# A nanobody interface on a polymer-forming cytoskeletal protein

The starting design was a nanobody that laid its three binding loops across strands and neighboring loops of its target, a polymer-forming cytoskeletal protein from Tahibacter.

Target sequence: MFNSKKSPAQEPLGSPTVIARGTTIRGDLTFSGAMFLEGRIEGTVRAEGDDASFTQTSQGVVHGEIQAPSIVLNGEVHGDVHASERLQLGEGARVEGNIFYKVLQMDAGARVNGKMVHQTEAPKRLTAPGVNTSAAAAEPA

Starting nanobody: EVQLVESGGGLVQAGESLRLSCAASGSTGIISWAGWYRQPPGKQREGVAAILLSGSTRYAESVKGRFAISKANAKNTVYLQMNSLRPEDTAVYYCKVLNIEGLYWGQGTQVTVSS

Folding the sequences together gives this model.
């Protein structure tokens, strides 16, 4: 299958791809759209597309890396998490590894054993600038 | 436990509008994805509209331009505005919501469009 998806395009209207409880995937996985994990993945999970999101319930387990624009975790992760836009950690989240994010929302009870690395990408990062910056005005949100 | 409560269905004439709501009670999380599905009489359930965490929306061709999905995270509610209804839109409509606690279905609400 490739891009054309021909028809098969009975594609579910952006419906989440579901990896149900009891399913284990060993190997690397790429996906687009929304992915929902209740099972286990042992390998790298990588999203394609700027709108992609990965959501893991408390039953889900990942041993490996996760890379996506938006990531929502509520279960066990052993490996690094790269959320290029937003990372949410629910109270059941347990991450053994480093997390990389632009925006982080971390609920009470979430646990991370590793580095938490905030990333920003503004051309003015190097700013220093100048003048001033004005820090006040440059405060990120 | 999260429970989805749908409302807004009913009987209308062709050409009229309805707005469906789907409220997630018991949930405190952001809606990661939501969709509306429908099952016409005697047919298989089919997807109608979806909205992603980013706010991007997707629609079935048969409803594009007539239906609009939206969400209000502060109220944990998903909406489907249905305009220019046709008899073939008659179906039971179901919402489906993904949040940090899981993936849930509503119980369904009947929409009947008469000629």
């Amino acid at each position: 299958m490739f891009n054309s998806k021909k028809s098969p395009a009975q594609e579910p209207l952006g419906s989440p791809t579901v990896i149900a409880r009891g399913t284990t995937i060993r190997g690397d996985l790429t996906f687009s759209g929304a992915m929902f994990l209740e099972g286990r993945i042992e390998g790298t999970v990588r999203a394609e597309g700027d709108d992609a999101s990965f959501t893991q319930t408390s039953q889900g387990v990942v041993h490996g890396e996760i890379q996506a624009p938006s990531i929502v975790l509520n279960g066990e992760v052993h490996g690094d998490v790269h959320a290029s836009e937003r990372l949410q950690l629910g109270e059941g989240a347990r991450v053994e590894g480093n997390i990389f994010y632009k925006v982080l929302q971390m609920d009470a009870g979430a646990r991370v054993n590793g580095k938490m690395v905030h990333q920003t990408e503004a051309p003015k990062r190097l700013t220093a600038p100048g003048v001033n910056t004005s820090a006040a005005a440059a405060e990120p949100a | 436990e999260v429970q989805l409560v749908e409302s807004g269905g009913g009987l209308v004439q062709a050409g009229e509008s309805l707005r469906l709501s789907c409220a997630a009670s018991g949930s405190t999380g952001i809606i990661s994805w939501a969709g509306w599905y429908r099952q016409p009489p005697g047919k298989q359930r089919e997807g109608v509209a979806a909205i992603l965490l980013s706010g991007s929306t997707r629609y079935a061709e048969s409803v594009k331009g007539r239906f609009a999905i939206s969400k209000a995270n502060a109220k944990n509610t998903v909406y489907l505005q249905m305009n220019s209804l046709r008899p073939e839109d008659t179906a039971v409509y179901y919402c489906k919501v993904l949040n940090i606690e899981g993936l849930y279905w509503g119980q369904g609400t009947q929409v009947t469009v008469s000629s």

Every structure here was predicted, and every effect on binding was judged from the computed interface rather than measured. Residues are numbered sequentially along each chain, not by an antibody scheme.

In CDR1, W33 rested against target G14, S15, P16 and A34 and hydrogen-bonded to the G14 backbone, while S32 hydrogen-bonded to target T55 and I30 met target Q88. In CDR2, A50 touched target L13, L52 and S56 touched target D51, and L53 lay against target S70. CDR3 set L98 on target P16, F36 and T55, I100 on target V72 and N74, and L103 on target F36. Framework Y37 added a hydrogen bond to target S15.

Each candidate carried one or more swaps in the nanobody, and was made from and compared with the best design so far.

## Contacts around target D51, P16 and T55

The first candidate carried S56N, at a CDR2 serine lying against target D51. Predicted binding was essentially unchanged, and the swap was not kept. The asparagine formed a hydrogen bond to D51, which may have been worth little more than the bonds to water it replaced.

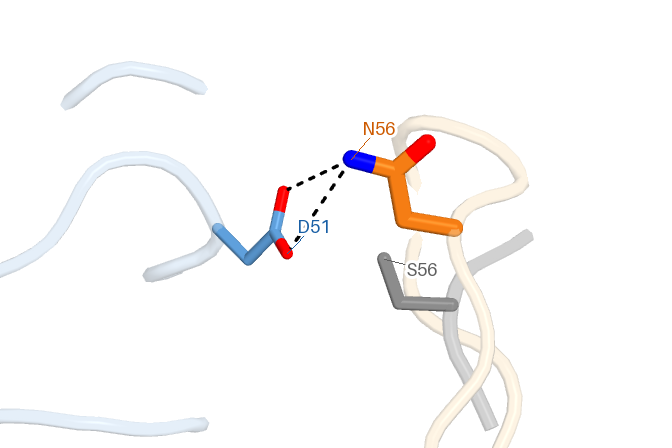
S56N beside target D51, with the old side chain in gray, the new one in orange and the target in blue. Here and below, any dashes link polar atoms that lie close in one sampled model; some don't hold up in repeat predictions, and the text doesn't count them.

W33I, S56Y and L98I together altered the tryptophan on target G14 to P16 and A34, the serine on target D51, and the leucine on target P16, F36 and T55. The calculation strongly disfavored the combination, and the nanobody could not be placed reliably. Isoleucine lacks tryptophan's broad face and side-chain hydrogen-bond donor, a plausible cause, though the other swaps may have contributed.

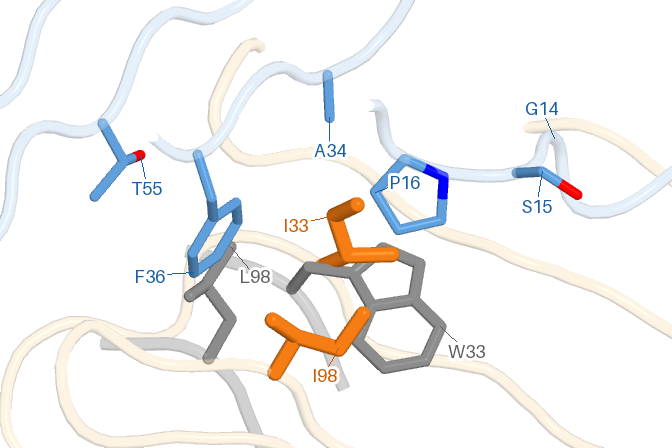
W33I and L98I with target G14, S15, P16, A34, F36 and T55.

The next candidate combined S32A, S54D and N99Y. Binder S32 had hydrogen-bonded to target T55, while S54 and N99 only grazed target D51 and T55, respectively. The predicted effect was strongly negative, with no dependable bound structure. Loss of the hydroxyl, a new negative charge near target D51 or the bulk of tyrosine could each have been responsible.

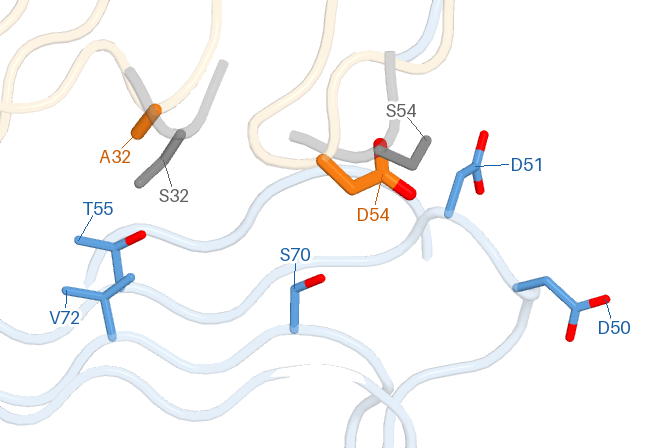
S32A and S54D with target D50, D51, T55, S70 and V72.

N99G removed the CDR3 side chain that brushed target T55. It left predicted binding about the same and was not carried forward. Glycine made faint contact with target F36 and T55, and binder W33 lost its packing on target G14. The asparagine apparently contributed little.

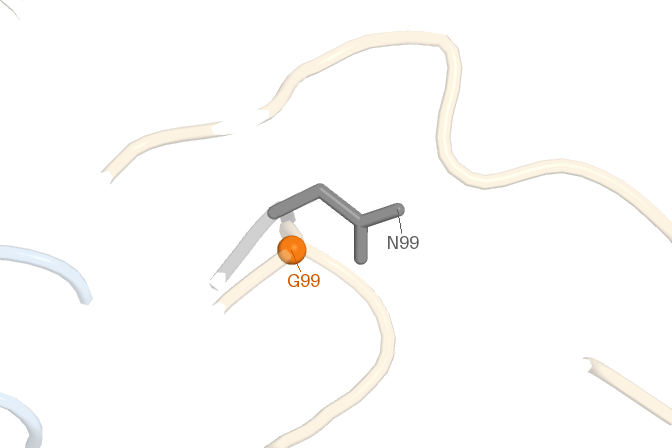
N99G, with no target residue near enough to be drawn.

L52M, L53P and L103Q replaced leucines that had rested on target D51, S70 and F36, respectively. This set was predicted to diminish binding. M52 only skimmed target G33, A34 and D51, P53 lay against target S53, and Q103 scarcely reached target V18, F36 and E38. Binder W33 also lost its packing on target G14. Looser packing overall was the likely cost, though no single swap could be blamed.

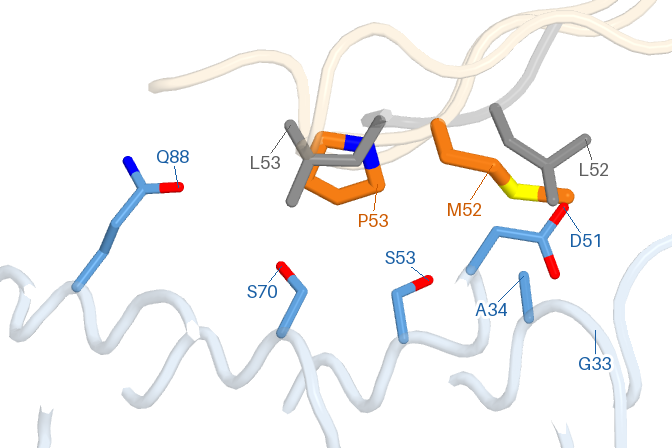
L52M and L53P with target G33, A34, D51, S53, S70 and Q88.

## The CDR1 tryptophan and the CDR3 face

W33L changed only the tryptophan that covered target G14, S15, P16 and A34. Predicted binding was sharply reduced, and the binding mode became uncertain. Leucine is hydrophobic but can neither span the same surface nor donate a side-chain hydrogen bond to the target backbone, so the site probably depended on the indole itself.

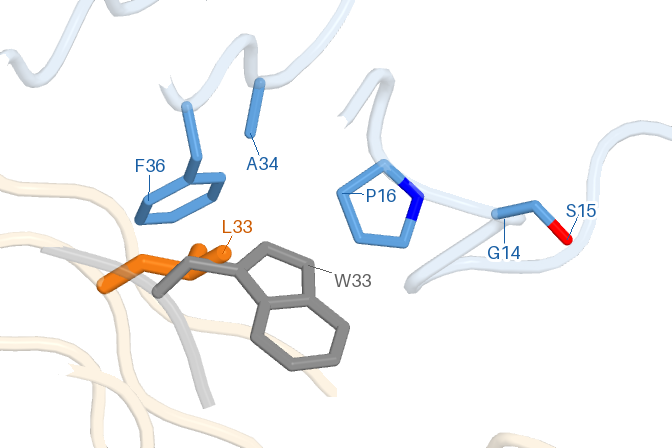
W33L with target G14, S15, P16, A34 and F36.

L98K put lysine in place of the CDR3 leucine seated on target P16, F36 and T55. The swap was heavily disfavored by the calculation, and no trustworthy complex emerged. Proline and phenylalanine offer a largely nonpolar surface, where a charged amine would probably lose water without finding a countercharge.

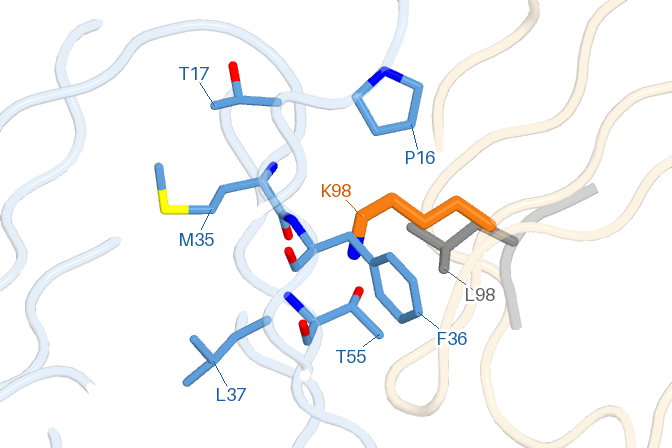
L98K laid onto the earlier design's pose, with target residues including P16, F36 and T55.

I100P exchanged the isoleucine lying on target V72 and N74. Its predicted effect was negative. Proline made only glancing contact with target T57 and N74, and binder W33 no longer packed against target G14. The ring's short reach and its constraint on the backbone may both have loosened the fit of CDR3.

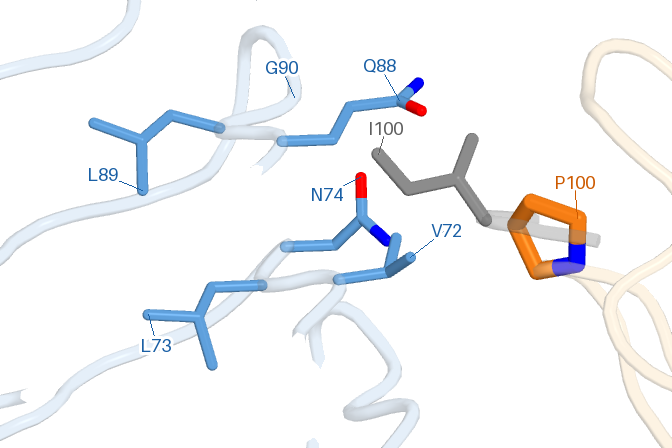
I100P with target residues including V72, N74 and Q88.

I30R, N99Y and L103M changed the isoleucine on target Q88, the asparagine near target T55 and the leucine on target F36. Together they were predicted to diminish binding greatly. The complex was too uncertain for contacts to explain why. N99Y had now appeared in two strongly disfavored candidates, but never alone. The starting design remained the best design so far.

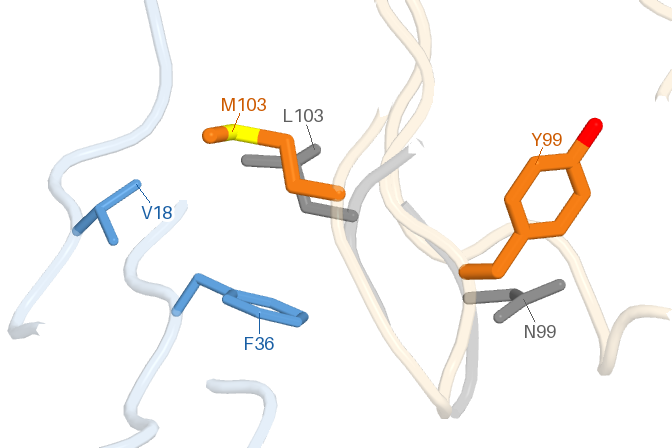
L103M and N99Y with target V18 and F36.

## CDR2 and CDR3 beside target S70 and N74

L53I replaced the CDR2 leucine on target S70 with its isomer. Predicted binding was improved, and this candidate became the best design so far. Isoleucine kept the contact with target S70 and added one with target S53. Branching closer to the backbone probably fitted it more snugly against these small strand residues.

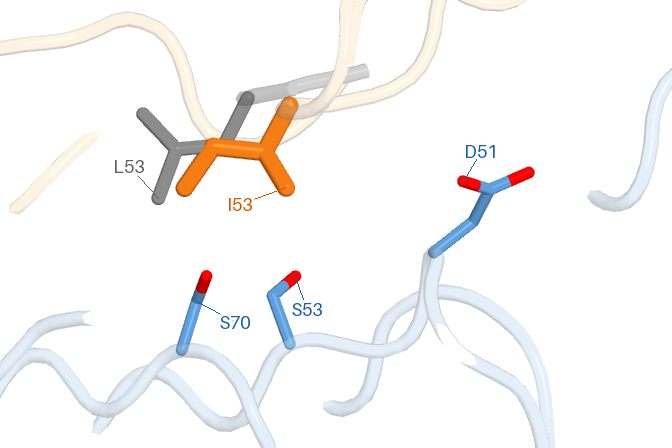
L53I with target D51, S53 and S70.

S54I, I100L and E101Y were made on that background, in which S54 lay against target D51, I100 met target V72, N74 and Q88, and E101 brushed target T57. The calculation favored the set, and all three swaps joined L53I in the best design so far. I54 stayed on target D51, L100 packed only against target N74, and Y101 lightly touched target T57, N74 and E91. These contacts did not explain the gain. Removing a negative charge near target E91 may have helped, but no swap was isolated.

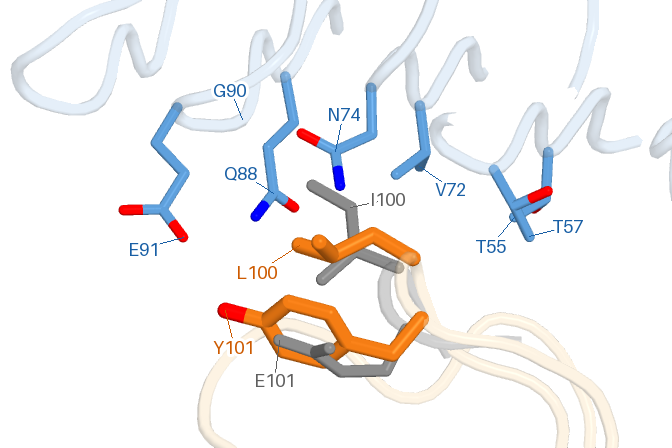
I100L and E101Y with target residues including T57, V72, N74, Q88 and E91.

A50G, R58I and L103T altered an alanine that now only grazed target L13, an arginine in a salt bridge with target D51, and the leucine on target F36. A large negative effect was predicted, and the nanobody's position was left in doubt. Giving up the charge pair while shrinking a hydrophobic contact may have weakened both CDR2 and CDR3.

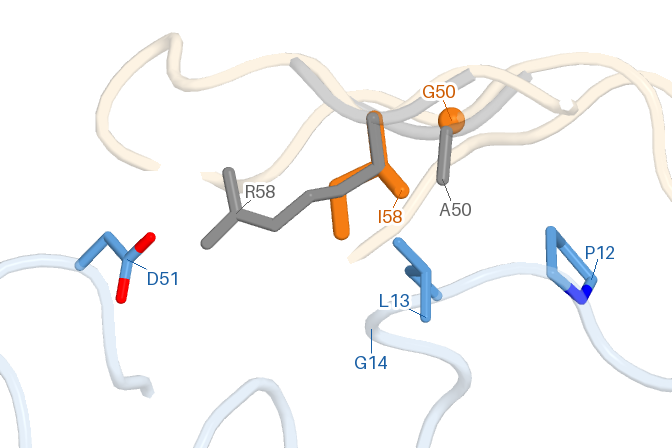
R58I and A50G laid onto the earlier design's pose, with target P12, L13, G14 and D51.

Another candidate carried R58S, L98F and Y101W. R58 had paired with target D51, L98 had sat on target P16, F36 and T55, and Y101 had skimmed target T57, N74 and E91. Predicted binding was greatly reduced, and no credible arrangement was found. Serine could not supply the salt bridge, and either larger ring may have crowded CDR3.

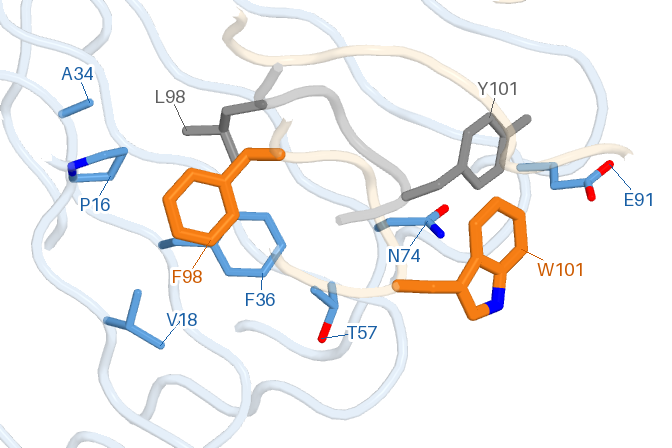
L98F and Y101W with target residues including P16, F36, T57, N74 and E91.

I53L, L100P and Y101G restored leucine beside target S53 and S70, replaced the leucine on target N74, and removed the lightly engaged tyrosine next to it. The calculation strongly disfavored them. L53 met target S53, S70 and V72, P100 met target N74, and G101 grazed target F36, but the nanobody shifted. Binder I30 lost its contact with target R86, and W33 lost both its packing and its hydrogen bond at target G14. Adjacent proline and glycine may have reshaped CDR3 at the expense of CDR1.

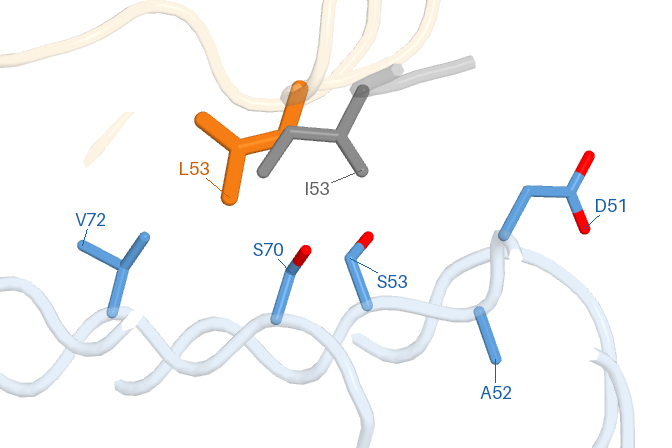
I53L with target D51, A52, S53, S70 and V72.

## From the target's D51 loop to F36

I54Y exchanged the CDR2 isoleucine resting on target D51. It was predicted to diminish binding severely. Tyrosine nevertheless packed against target D51 and S70 and made a backbone hydrogen bond with D51, so the contacts did not account for the result. The ring may simply have been too bulky for a site that accepted serine and isoleucine.

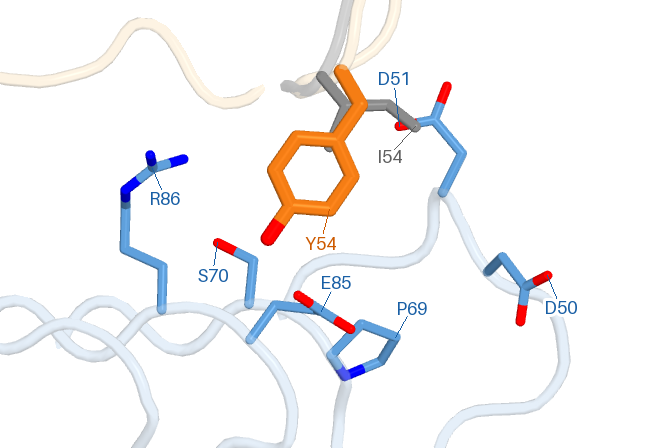
I54Y with target D50, D51, P69, S70, E85 and R86.

G29H, S56K and R58N changed a glycine near target Q88 and two partners of target D51, the hydrogen-bonded serine and the salt-bridged arginine. Predicted binding was reduced. K56 packed against target D51 and took over the salt bridge, N58 only brushed target L13, and H29 skimmed target Q88, E91 and D107. Binder L52 lost its packing on target G33. The geometry around the aspartate may have mattered as well as the charge.

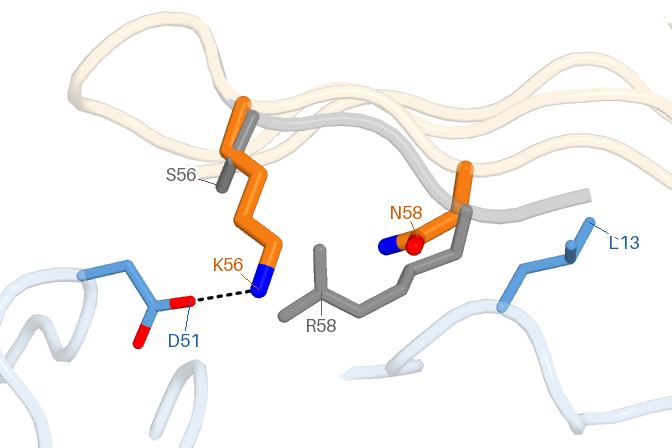
S56K and R58N with target L13 and D51.

A50L, N99Q and L100H replaced residues in slight contact with target L13 and T55, respectively, and the leucine on target N74. The predicted effect was strongly negative. L50 packed against target L13, Q99 had no stable partner, and H100 made only weak contacts around target N74. The nanobody moved, so that L103 gained packing on target P16 while W33 and I53 lost theirs on target G14 and S53. Added bulk at binder position 50 or a more polar residue at 100 could have displaced it.

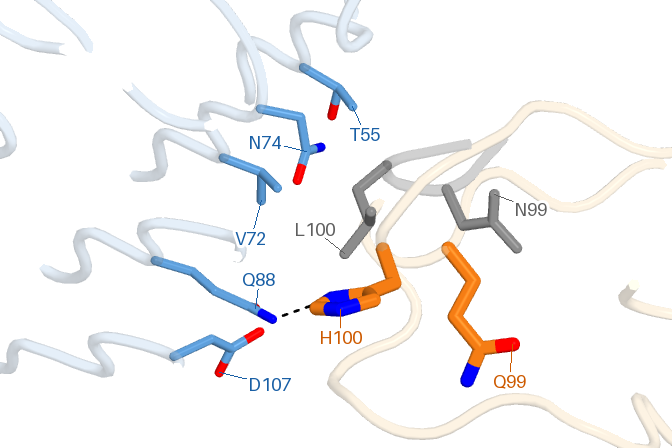
L100H and N99Q with target T55, V72, N74, Q88 and D107.

L103F substituted an aromatic ring for the leucine on target F36. The calculation disfavored it by a wide margin. Phenylalanine packed against target V18 and F36, and binder I30 gained contact with target Q88, so the contacts offered no explanation. Possibly the rigid ring fitted only with strain.

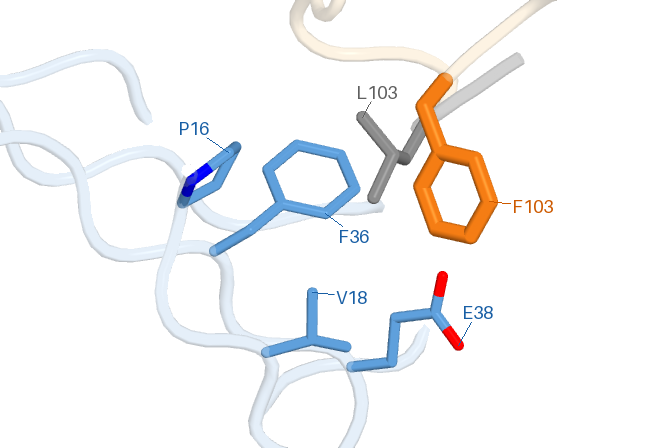
L103F with target P16, V18, F36 and E38.

## The whole interface

The best design overall carried L53I, S54I, I100L and E101Y. Its predicted binding was greatly improved over the start, and its interface was modelled with confidence.

Final nanobody: EVQLVESGGGLVQAGESLRLSCAASGSTGIISWAGWYRQPPGKQREGVAAILIIGSTRYAESVKGRFAISKANAKNTVYLQMNSLRPEDTAVYYCKVLNLYGLYWGQGTQVTVSS

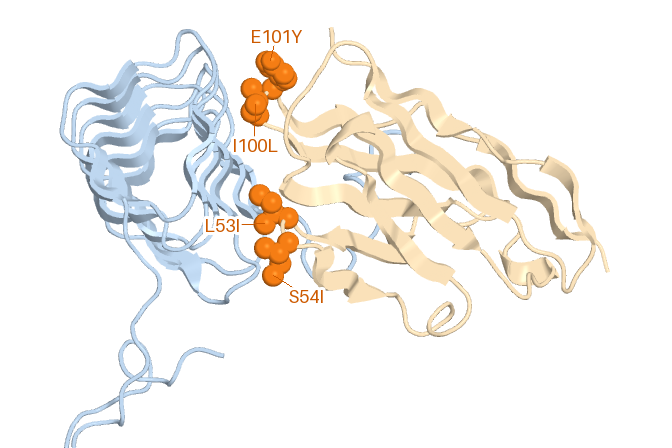
The final complex, with the target in pale blue, the nanobody in pale orange and the side chains that differ from the start as orange spheres.

The predictions favored a binder with tryptophan at 33, covering target G14 to P16 and A34 and bonding to the backbone, and leucines at 98 and 103 against target F36. In CDR2 they favored isoleucine at 53 on target S53 and S70, the only gain traced to a single swap. The preferred design also surrounded target D51 with packing from L52 and I54, a hydrogen bond from S56 and a salt bridge from R58. It placed S32 at target T55, I30 at target R86 and L100 at target N74, with Y101 alongside, although the separate worth of these residues was not established.

Single swaps argued against leucine at binder position 33, lysine at 98, proline at 100, tyrosine at 54 and phenylalanine at 103. Every candidate that replaced S32 or R58 was also disfavored, though always with other swaps present. Extra contacts from larger side chains did not reliably help. The predictions favored closely fitting aliphatic residues that left the tryptophan and the polar partners of target D51 in place.